# Fitting a nanobody to a clostridial helix-turn-helix regulator

Let us begin with the surface to be covered: a mostly helical patch on a helix-turn-helix transcriptional regulator from Clostridia, where leucine, isoleucine and aromatic rings lay among arginines and glutamates. Every structure and binding change that follows came from a computer's assessment of predicted interfaces, and none was measured.

The target: MYFYRIKELRKIRSLTQDEIATYLNISQNTYSNYENDVRKIPLPILIKLSRFYHVNLEYLLGLTDYSEPLPPE

The starting nanobody, 122 residues numbered sequentially along the chain: QVQLQESGGGLVQAGGSLRLSCAASGNISSFFRLGWYRQAPGKEREFVASILLGTTLAYADSVKGRFTISRDNAKNTVYLQMNSLKPEDTAVYYCAVGVRNRYNPLAVDEYWGQGTQVTVSS

This is the structural model for those sequences.
């Protein structure tokens, strides 16, 4: 499943792949492979991205247009 | 809304050092991104260094090990320490910050300084 919002969110915020990769503590090449669907993104990386972008996980995955984070417990 | 003012540029010989400063009118501790960018004549603007979410320091490959980004939250100032300067570092350096948009939480508003010239002679 291609998670197109990951690239869109990065571009909307004018972030480089180097910047996101640094945040995720992975190489830029590994991040590029995830963003371009060359390798499947691990769930922990998806969770870190949802927190980085301050969006709920289902929005990040393209399953909803509702972007607000879920309320805390 | 955020105003940025760069300083510290100038002419320096290859191998030399400069420290750029960027004074912000907002509370930089809350900004999504604090960054430095540069543009050489006839080239596209390129990323140099940034602080993400106050803790993550990112650098372009061309400056790693030579440049250090830092900040002083009390002074609302972002710094770029540039060491071992090369002629190819010659550019206009821009400070930019990203602030989350309060009306659209998906968006980040970018604010840019006017730029400061750095010239590295051989």
């Amino acid at each position: 499943m291609y998670f197109y919002r990951i690239k869109e969110l990065r571009k909307i915020r004018s972030l480089t792949q180097d910047e996101i990769a640094t945040y995720l503590n992975i190489s830029q090449n590994t991040y590029s492979n995830y963003e371009n669907d060359v390798r499947k993104i691990p769930l922990p990386i998806l969770i870190k991205l949802s927190r980085f972008y301050h969006v709920n996980l289902e929005y990040l995955l393209g399953l909803t247009d509702y972007s607000e984070p879920l309320p805390p417990e | 809304q955020v105003q940025l003012q760069e300083s510290g540029g100038g002419l320096v010989q290859a191998g030399g050092s400069l420290r750029l400063s960027c004074a912000a009118s907002g509370n930089i501790s809350s900004f999504f991104r604090l960054g430095w960018y540069r543009q050489a004549p006839g080239k596209e603007r390129e990323f140099v260094a940034s602080i993400l979410l106050g803790t993550t320091l990112a650098y372009a490959d061309s400056v790693k090990g030579r440049f250090t980004i830092s900040r002083d939250n009390a002074k609302n100032t972002v710094y770029l320490q540039m060491n071992s300067l090369k002629p190819e570092d010659t550019a206009v350096y821009y400070c930019a910050v990203g602030v989350r948009n309060r009306y659209n939480p998906l968006a980040v508003d970018e604010y840019w300084g006017q730029g400061t010239q750095v010239t590295v002679s051989s």

In each trial, a script made replacements in the best design so far, which I will call the incumbent.

## Trial 1: S50N and T56S

For S50N with T56S, the model reported impaired binding. These CDR2 replacements exchanged a hydroxyl for an amide and removed a methyl group. Neither the start nor the variant could be placed reliably on the target, so contacts offered no explanation.

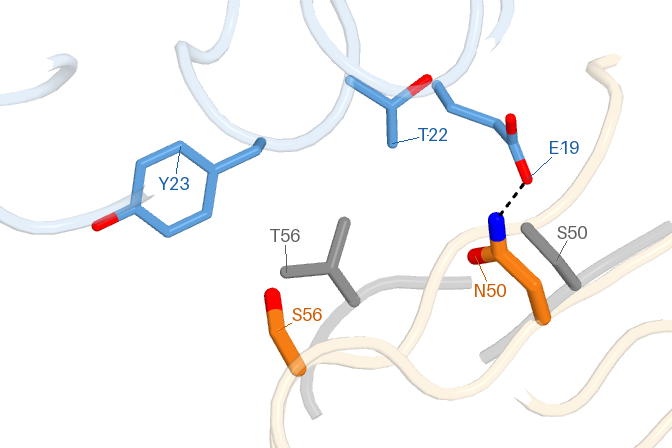
Binder replacements S50N and T56S near target E19, T22 and Y23, with old side chains gray, new ones orange and target residues blue. Only one of the repeated predictions is pictured each time, with dashes for its possible hydrogen bonds; the description keeps to bonds found in a majority of the models.

## Trial 2: L52Y and L57E

Carrying L52Y and L57E, the binder was predicted to be weaker than the incumbent. Two CDR2 leucines became a phenol and an acid, and the binding geometry stayed uncertain.

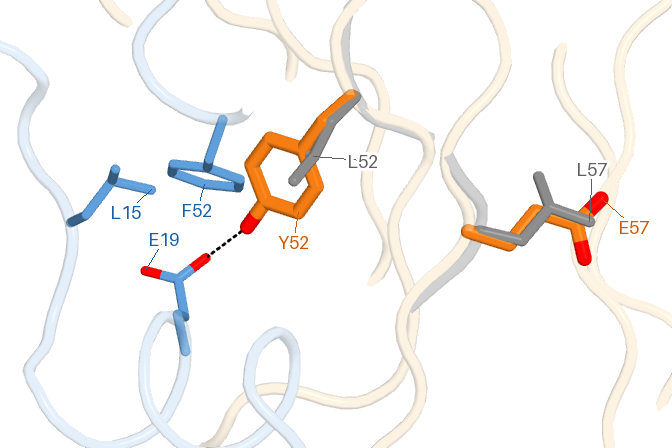
L52Y and L57E near target L15, E19 and F52, with the old binder laid onto the new pose.

## Trial 3: F32E and L52V

The variant with F32E and L52V had about the same modelled affinity as the incumbent, and was not kept. CDR1 traded a ring for a charge and CDR2 lost a carbon, but without a dependable pose this said little about tolerance.

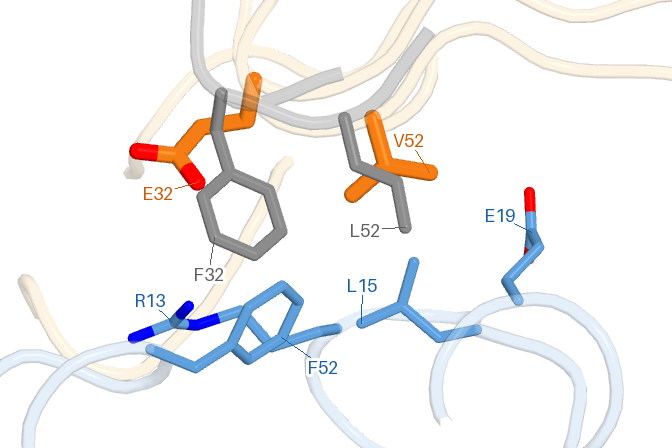
F32E and L52V with target R13, L15, E19 and F52.

## Trial 4: L52Y and L106Y

With L52Y and L106Y, predicted binding weakened. Broad tyrosine rings replaced leucines in CDR2 and CDR3 without settling the binder, and their effects could not be separated.

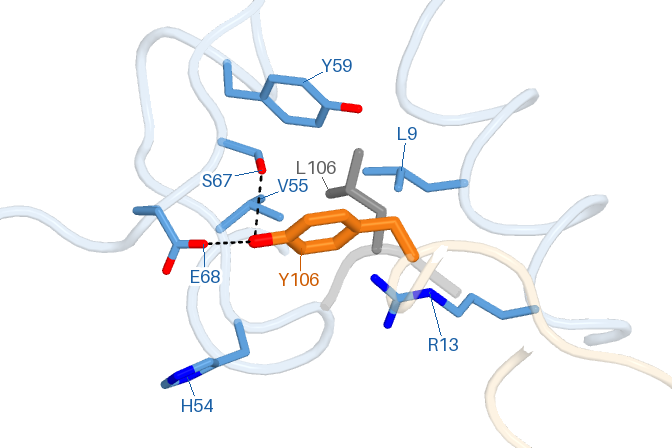
L106Y among target residues including L9, R13, V55 and Y59.

## Trial 5: R33S and R100K

The binder bearing R33S and R100K underperformed the incumbent in the model. CDR1 lost a positive charge, while CDR3 kept one with fewer hydrogen-bond donors. No trustworthy contacts showed which mattered.

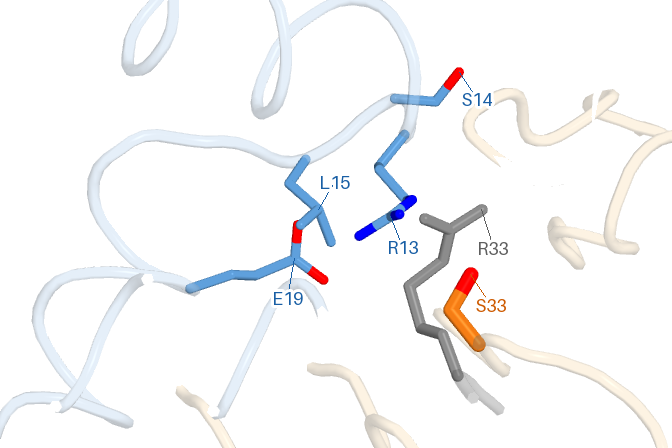
R33S with target R13, S14, L15 and E19.

## Trial 6: S50R

For S50R, the calculation gave impaired binding. A long cation may have been awkward at a CDR2 position that had held a small serine, though the placement was too doubtful to tell.

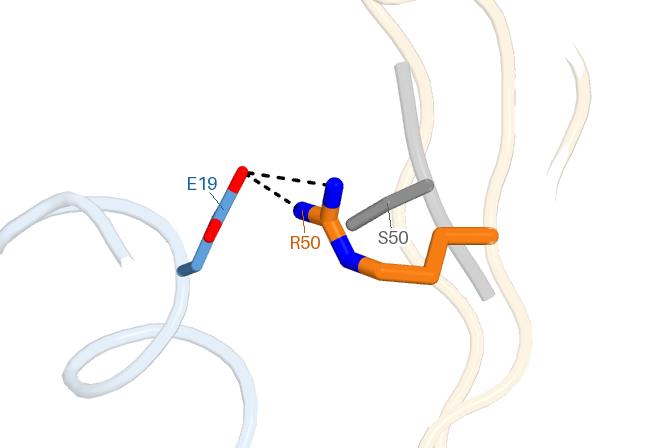
S50R beside target E19.

## Trial 7: L53V and T56K

Carrying L53V and T56K, the nanobody was expected to bind more weakly than the incumbent. CDR2 received a shorter hydrophobic side chain and a flexible positive one, and its position remained unresolved.

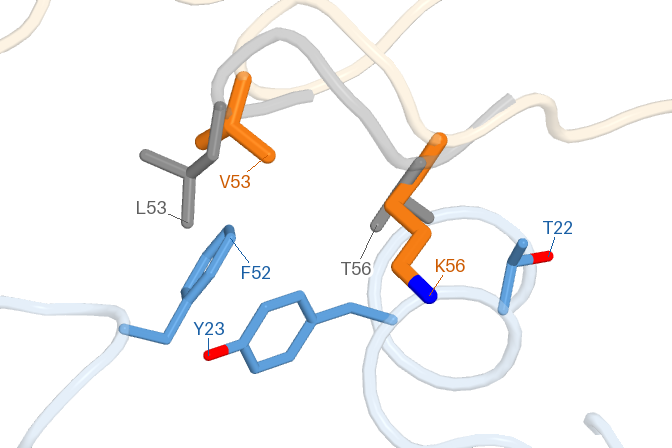
L53V and T56K with target T22, Y23 and F52.

## Trial 8: T56K

The T56K variant's computed affinity was lower than the incumbent's. Lysine was therefore unfavorable even without L53V, although no reliable structure showed why.

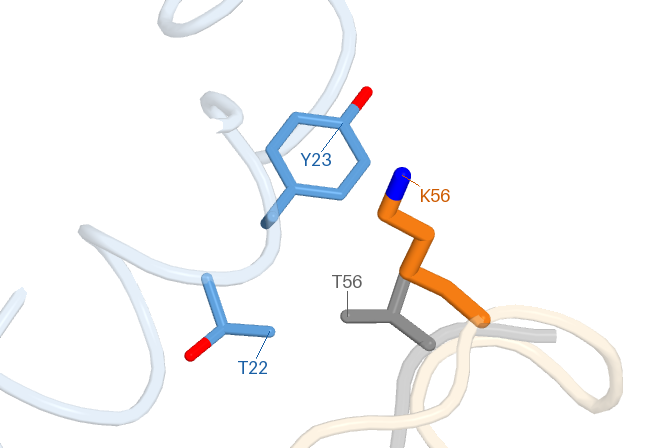
T56K near target T22 and Y23.

## Trial 9: T56I

With T56I, predicted binding held roughly steady, and the start remained the incumbent. Isoleucine shares threonine's branching near the backbone, which serine and lysine lack. Perhaps that shape suited position 56, but the pose was still uncertain.

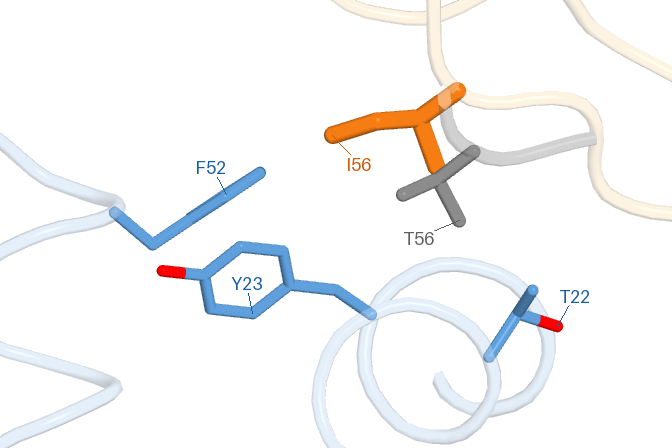
T56I with target T22, Y23 and F52.

## Trial 10: R100N and L106M

The binder bearing R100N and L106M far outperformed the incumbent in the model, and took its place. Now we had a well-defined complex. In CDR3, N100 hydrogen-bonded to target R13, while M106 lay against target E8, L9 and I12.

A neutral amide plausibly made a better neighbor for R13 than positive arginine or lysine, and flexible methionine may have followed the helix surface better than leucine or tyrosine. This trial alone could not divide the credit.

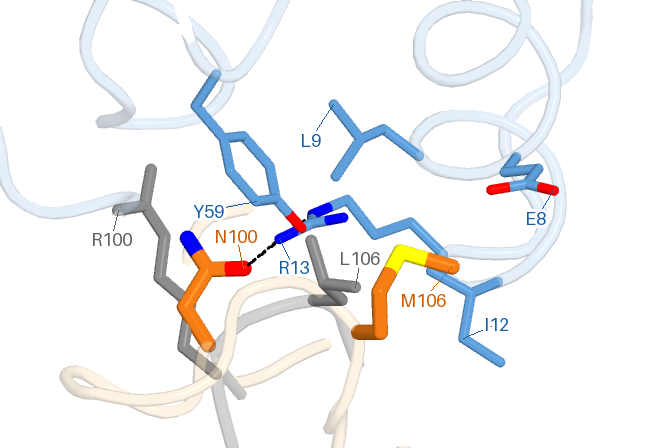
R100N and L106M with target E8, L9, I12, R13 and Y59, the old binder superimposed on the new pose.

## Trial 11: R33K and L52F

For R33K with L52F, the model reported greatly impaired binding. Binder R33 had hydrogen-bonded to the backbone of target S14, touched L15 and formed a salt bridge with E19. Binder L52 had rested against target E19 and F52. With a shorter cation and a bulkier hydrophobe, the defined pose disappeared, and either replacement could have been responsible.

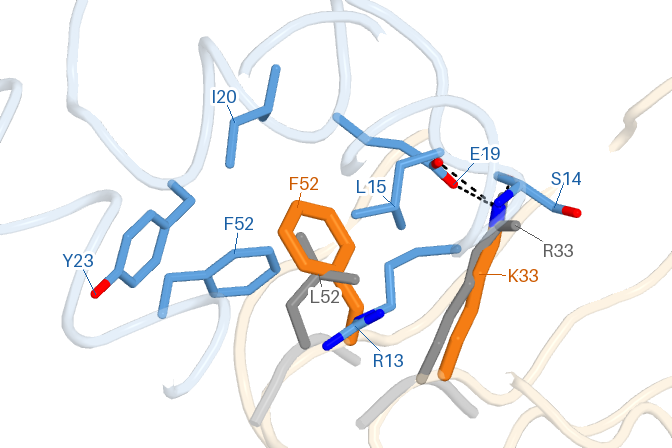
R33K and L52F among target residues including S14, L15, E19 and F52.

## Trial 12: L52I

Carrying L52I, the binder was predicted to be far weaker than the incumbent. Leucine had fitted against target E19 and F52, whereas its isomer left no reliable pose. Since only a branch point moved, this CDR2 position seemed to need a particular shape, and hydrophobicity alone was not enough.

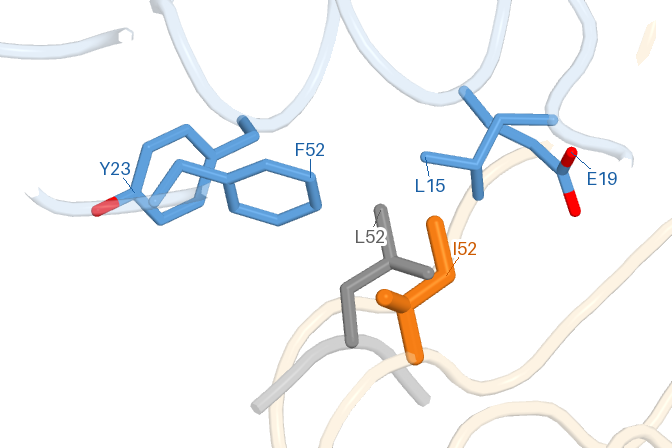
L52I with target L15, E19, Y23 and F52.

## Trial 13: L53G and A58V

The variant with L53G and A58V had higher modelled affinity, and both CDR2 replacements were carried forward. Binder L53 had leaned on target Y23 and F52, which glycine only grazed. Binder A58 had met target E19 and T22, while valine found no lasting partner.

Elsewhere, binder F47 and S50 lost their contacts with target E19, and binder L52 left target F52. But binder N100 gained a hydrogen bond to the backbone of target F52 and settled against Y53 and H54. I inferred that the nanobody had shifted to seat CDR3 better, though neither replacement was tested alone.

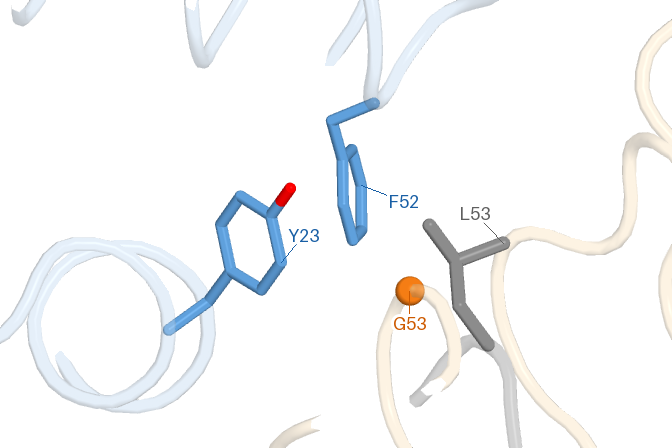
L53G beside target Y23 and F52.

## Trial 14: Y103R

With Y103R, predicted binding improved, giving a new incumbent. The CDR3 tyrosine had touched target E68, yet arginine made no persistent contact, even with that acid. Binder M106 gained contact with target R5. Meanwhile binder F32 left target L15, and binder R33 and R102 lost their salt bridges to target E19 and E68, respectively. These contacts did not readily explain the gain.

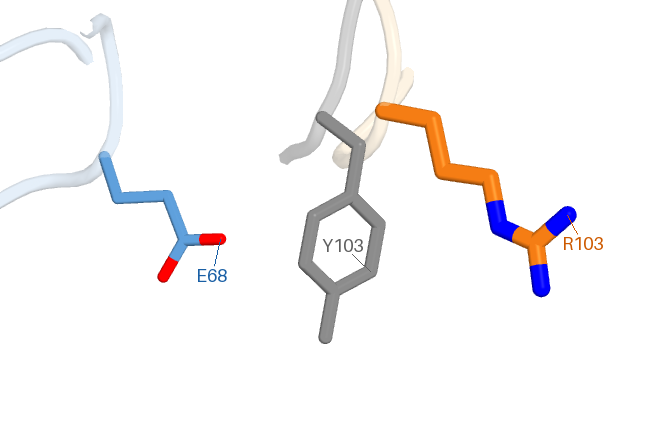
Y103R with target E68.

## Trial 15: L52F and N100F

The binder bearing L52F and N100F fell far below the incumbent in the model. Binder L52 had nestled against target L15 and E19. Binder N100 had hydrogen-bonded to target R13 and the F52 backbone while touching Y53 and H54. The variant could no longer be placed with confidence. A phenyl ring cannot replace an amide's hydrogen bonds, but the added bulk at position 52 may also have hurt.

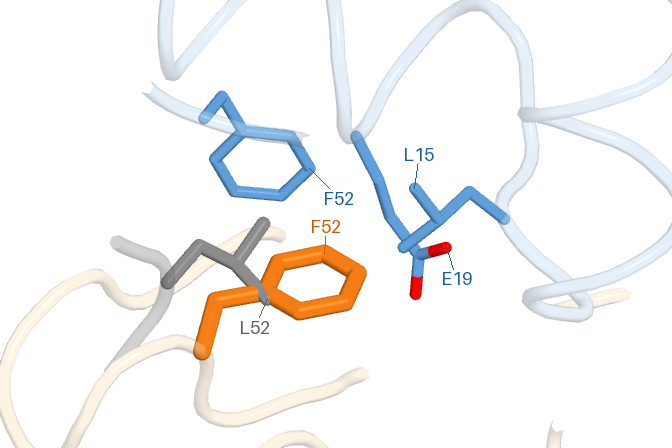
L52F near target L15, E19 and F52.

## Trial 16: R33K and M106L

For R33K with M106L, the calculation gave severely impaired binding. Binder R33 had by now been hydrogen-bonding to the backbone of target R13; lysine instead touched L15 and paired with E19. Binder M106 had spanned target R5, E8 and L9, while leucine reached only E8. Binder N100 also withdrew from target Y53 and H54, suggesting a more loosely seated CDR3.

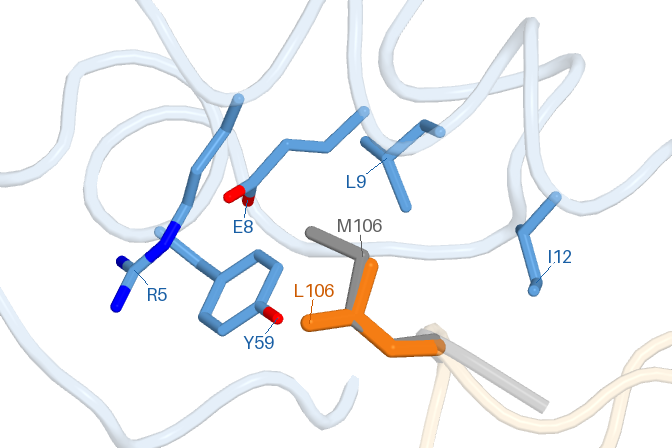
M106L with target R5, E8, L9, I12 and Y59.

## Trial 17: R33K

Carrying R33K alone, the nanobody was expected to bind more weakly than the incumbent. Again the hydrogen bond to the target R13 backbone gave way to contact with L15 and a salt bridge with E19. Arginine's reach to the backbone was apparently worth more than that ion pair. The loss was smaller than in the previous trial, implying that M106L had done additional harm there.

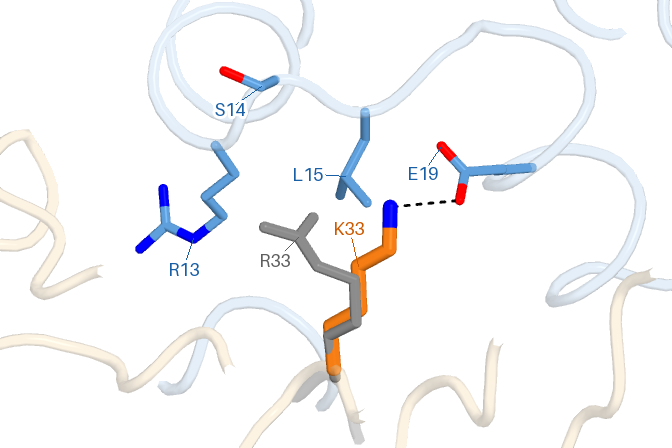
R33K with target R13, S14, L15 and E19.

## Trial 18: L52F and L57T

The variant with L52F and L57T had far lower computed affinity than the incumbent. Phenylalanine kept leucine's contacts with target L15 and E19 and added target F52, while binder position 57 had no stable partner before or after. The contacts did not explain the loss. Every variant containing L52F fared badly, which cast suspicion on the ring, but it was never tried alone.

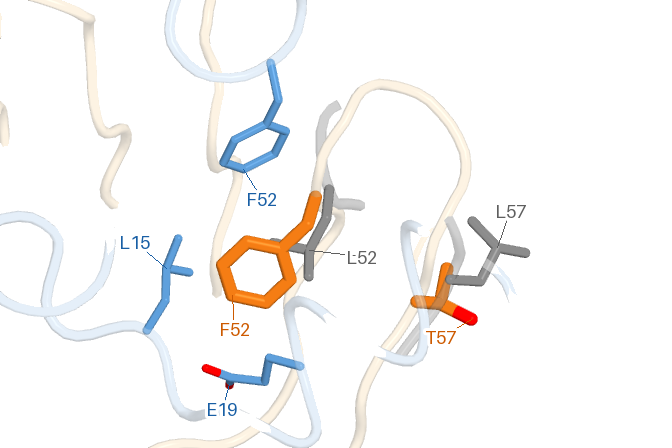
L52F and L57T with target L15, E19 and F52.

## The final design: L53G, A58V, R100N, Y103R and L106M

The best design was the incumbent from trial 14, with a confidently modelled interface and far better predicted binding than the start.

Its sequence: QVQLQESGGGLVQAGGSLRLSCAASGNISSFFRLGWYRQAPGKEREFVASILGGTTLVYADSVKGRFTISRDNAKNTVYLQMNSLKPEDTAVYYCAVGVNNRRNPMAVDEYWGQGTQVTVSS

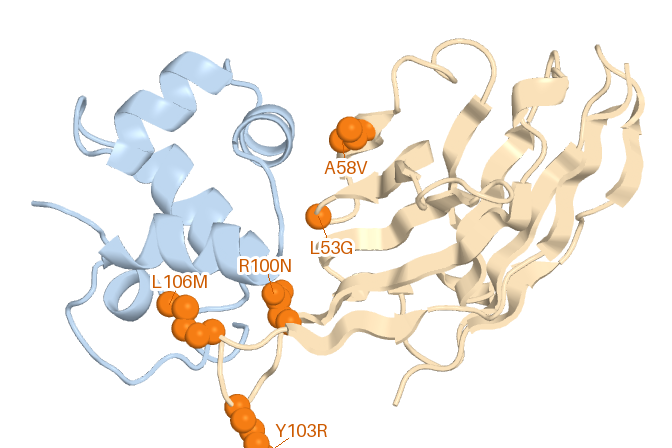
The whole final complex, target pale blue and binder pale orange, with side chains that differ from the start as orange spheres.

## What this target wanted

So what should you take home? The predictions favored a CDR3 combining neutral hydrogen bonding with hydrophobic packing. That meant a small amide at binder position 100, facing target R13 and the F52 backbone, and a flexible methionine at 106 along target R5, E8 and L9. Nearby, unchanged binder P105 met target V55, Y59 and S67 and hydrogen-bonded through its backbone to R13, while binder V108 covered target I12 and R13.

In CDR1, they favored arginine at 33 to reach the target backbone, next to binder F32, whose ring rested on target R13 and F52. In CDR2, they favored leucine at 52 against target L15 and E19, with threonine retained at 56 against target T22 and Y23. Binder G53 and V58 helped as a pair, and R103 helped too, despite little direct contact.

The predictions argued against lysine at 33 or 56, isoleucine at 52 and a return to leucine at 106. Less directly, they argued against aromatic rings at 52, 100 or 106 and positive charge at 100. On this surface, an extra contact or salt bridge was no guarantee of better predicted binding.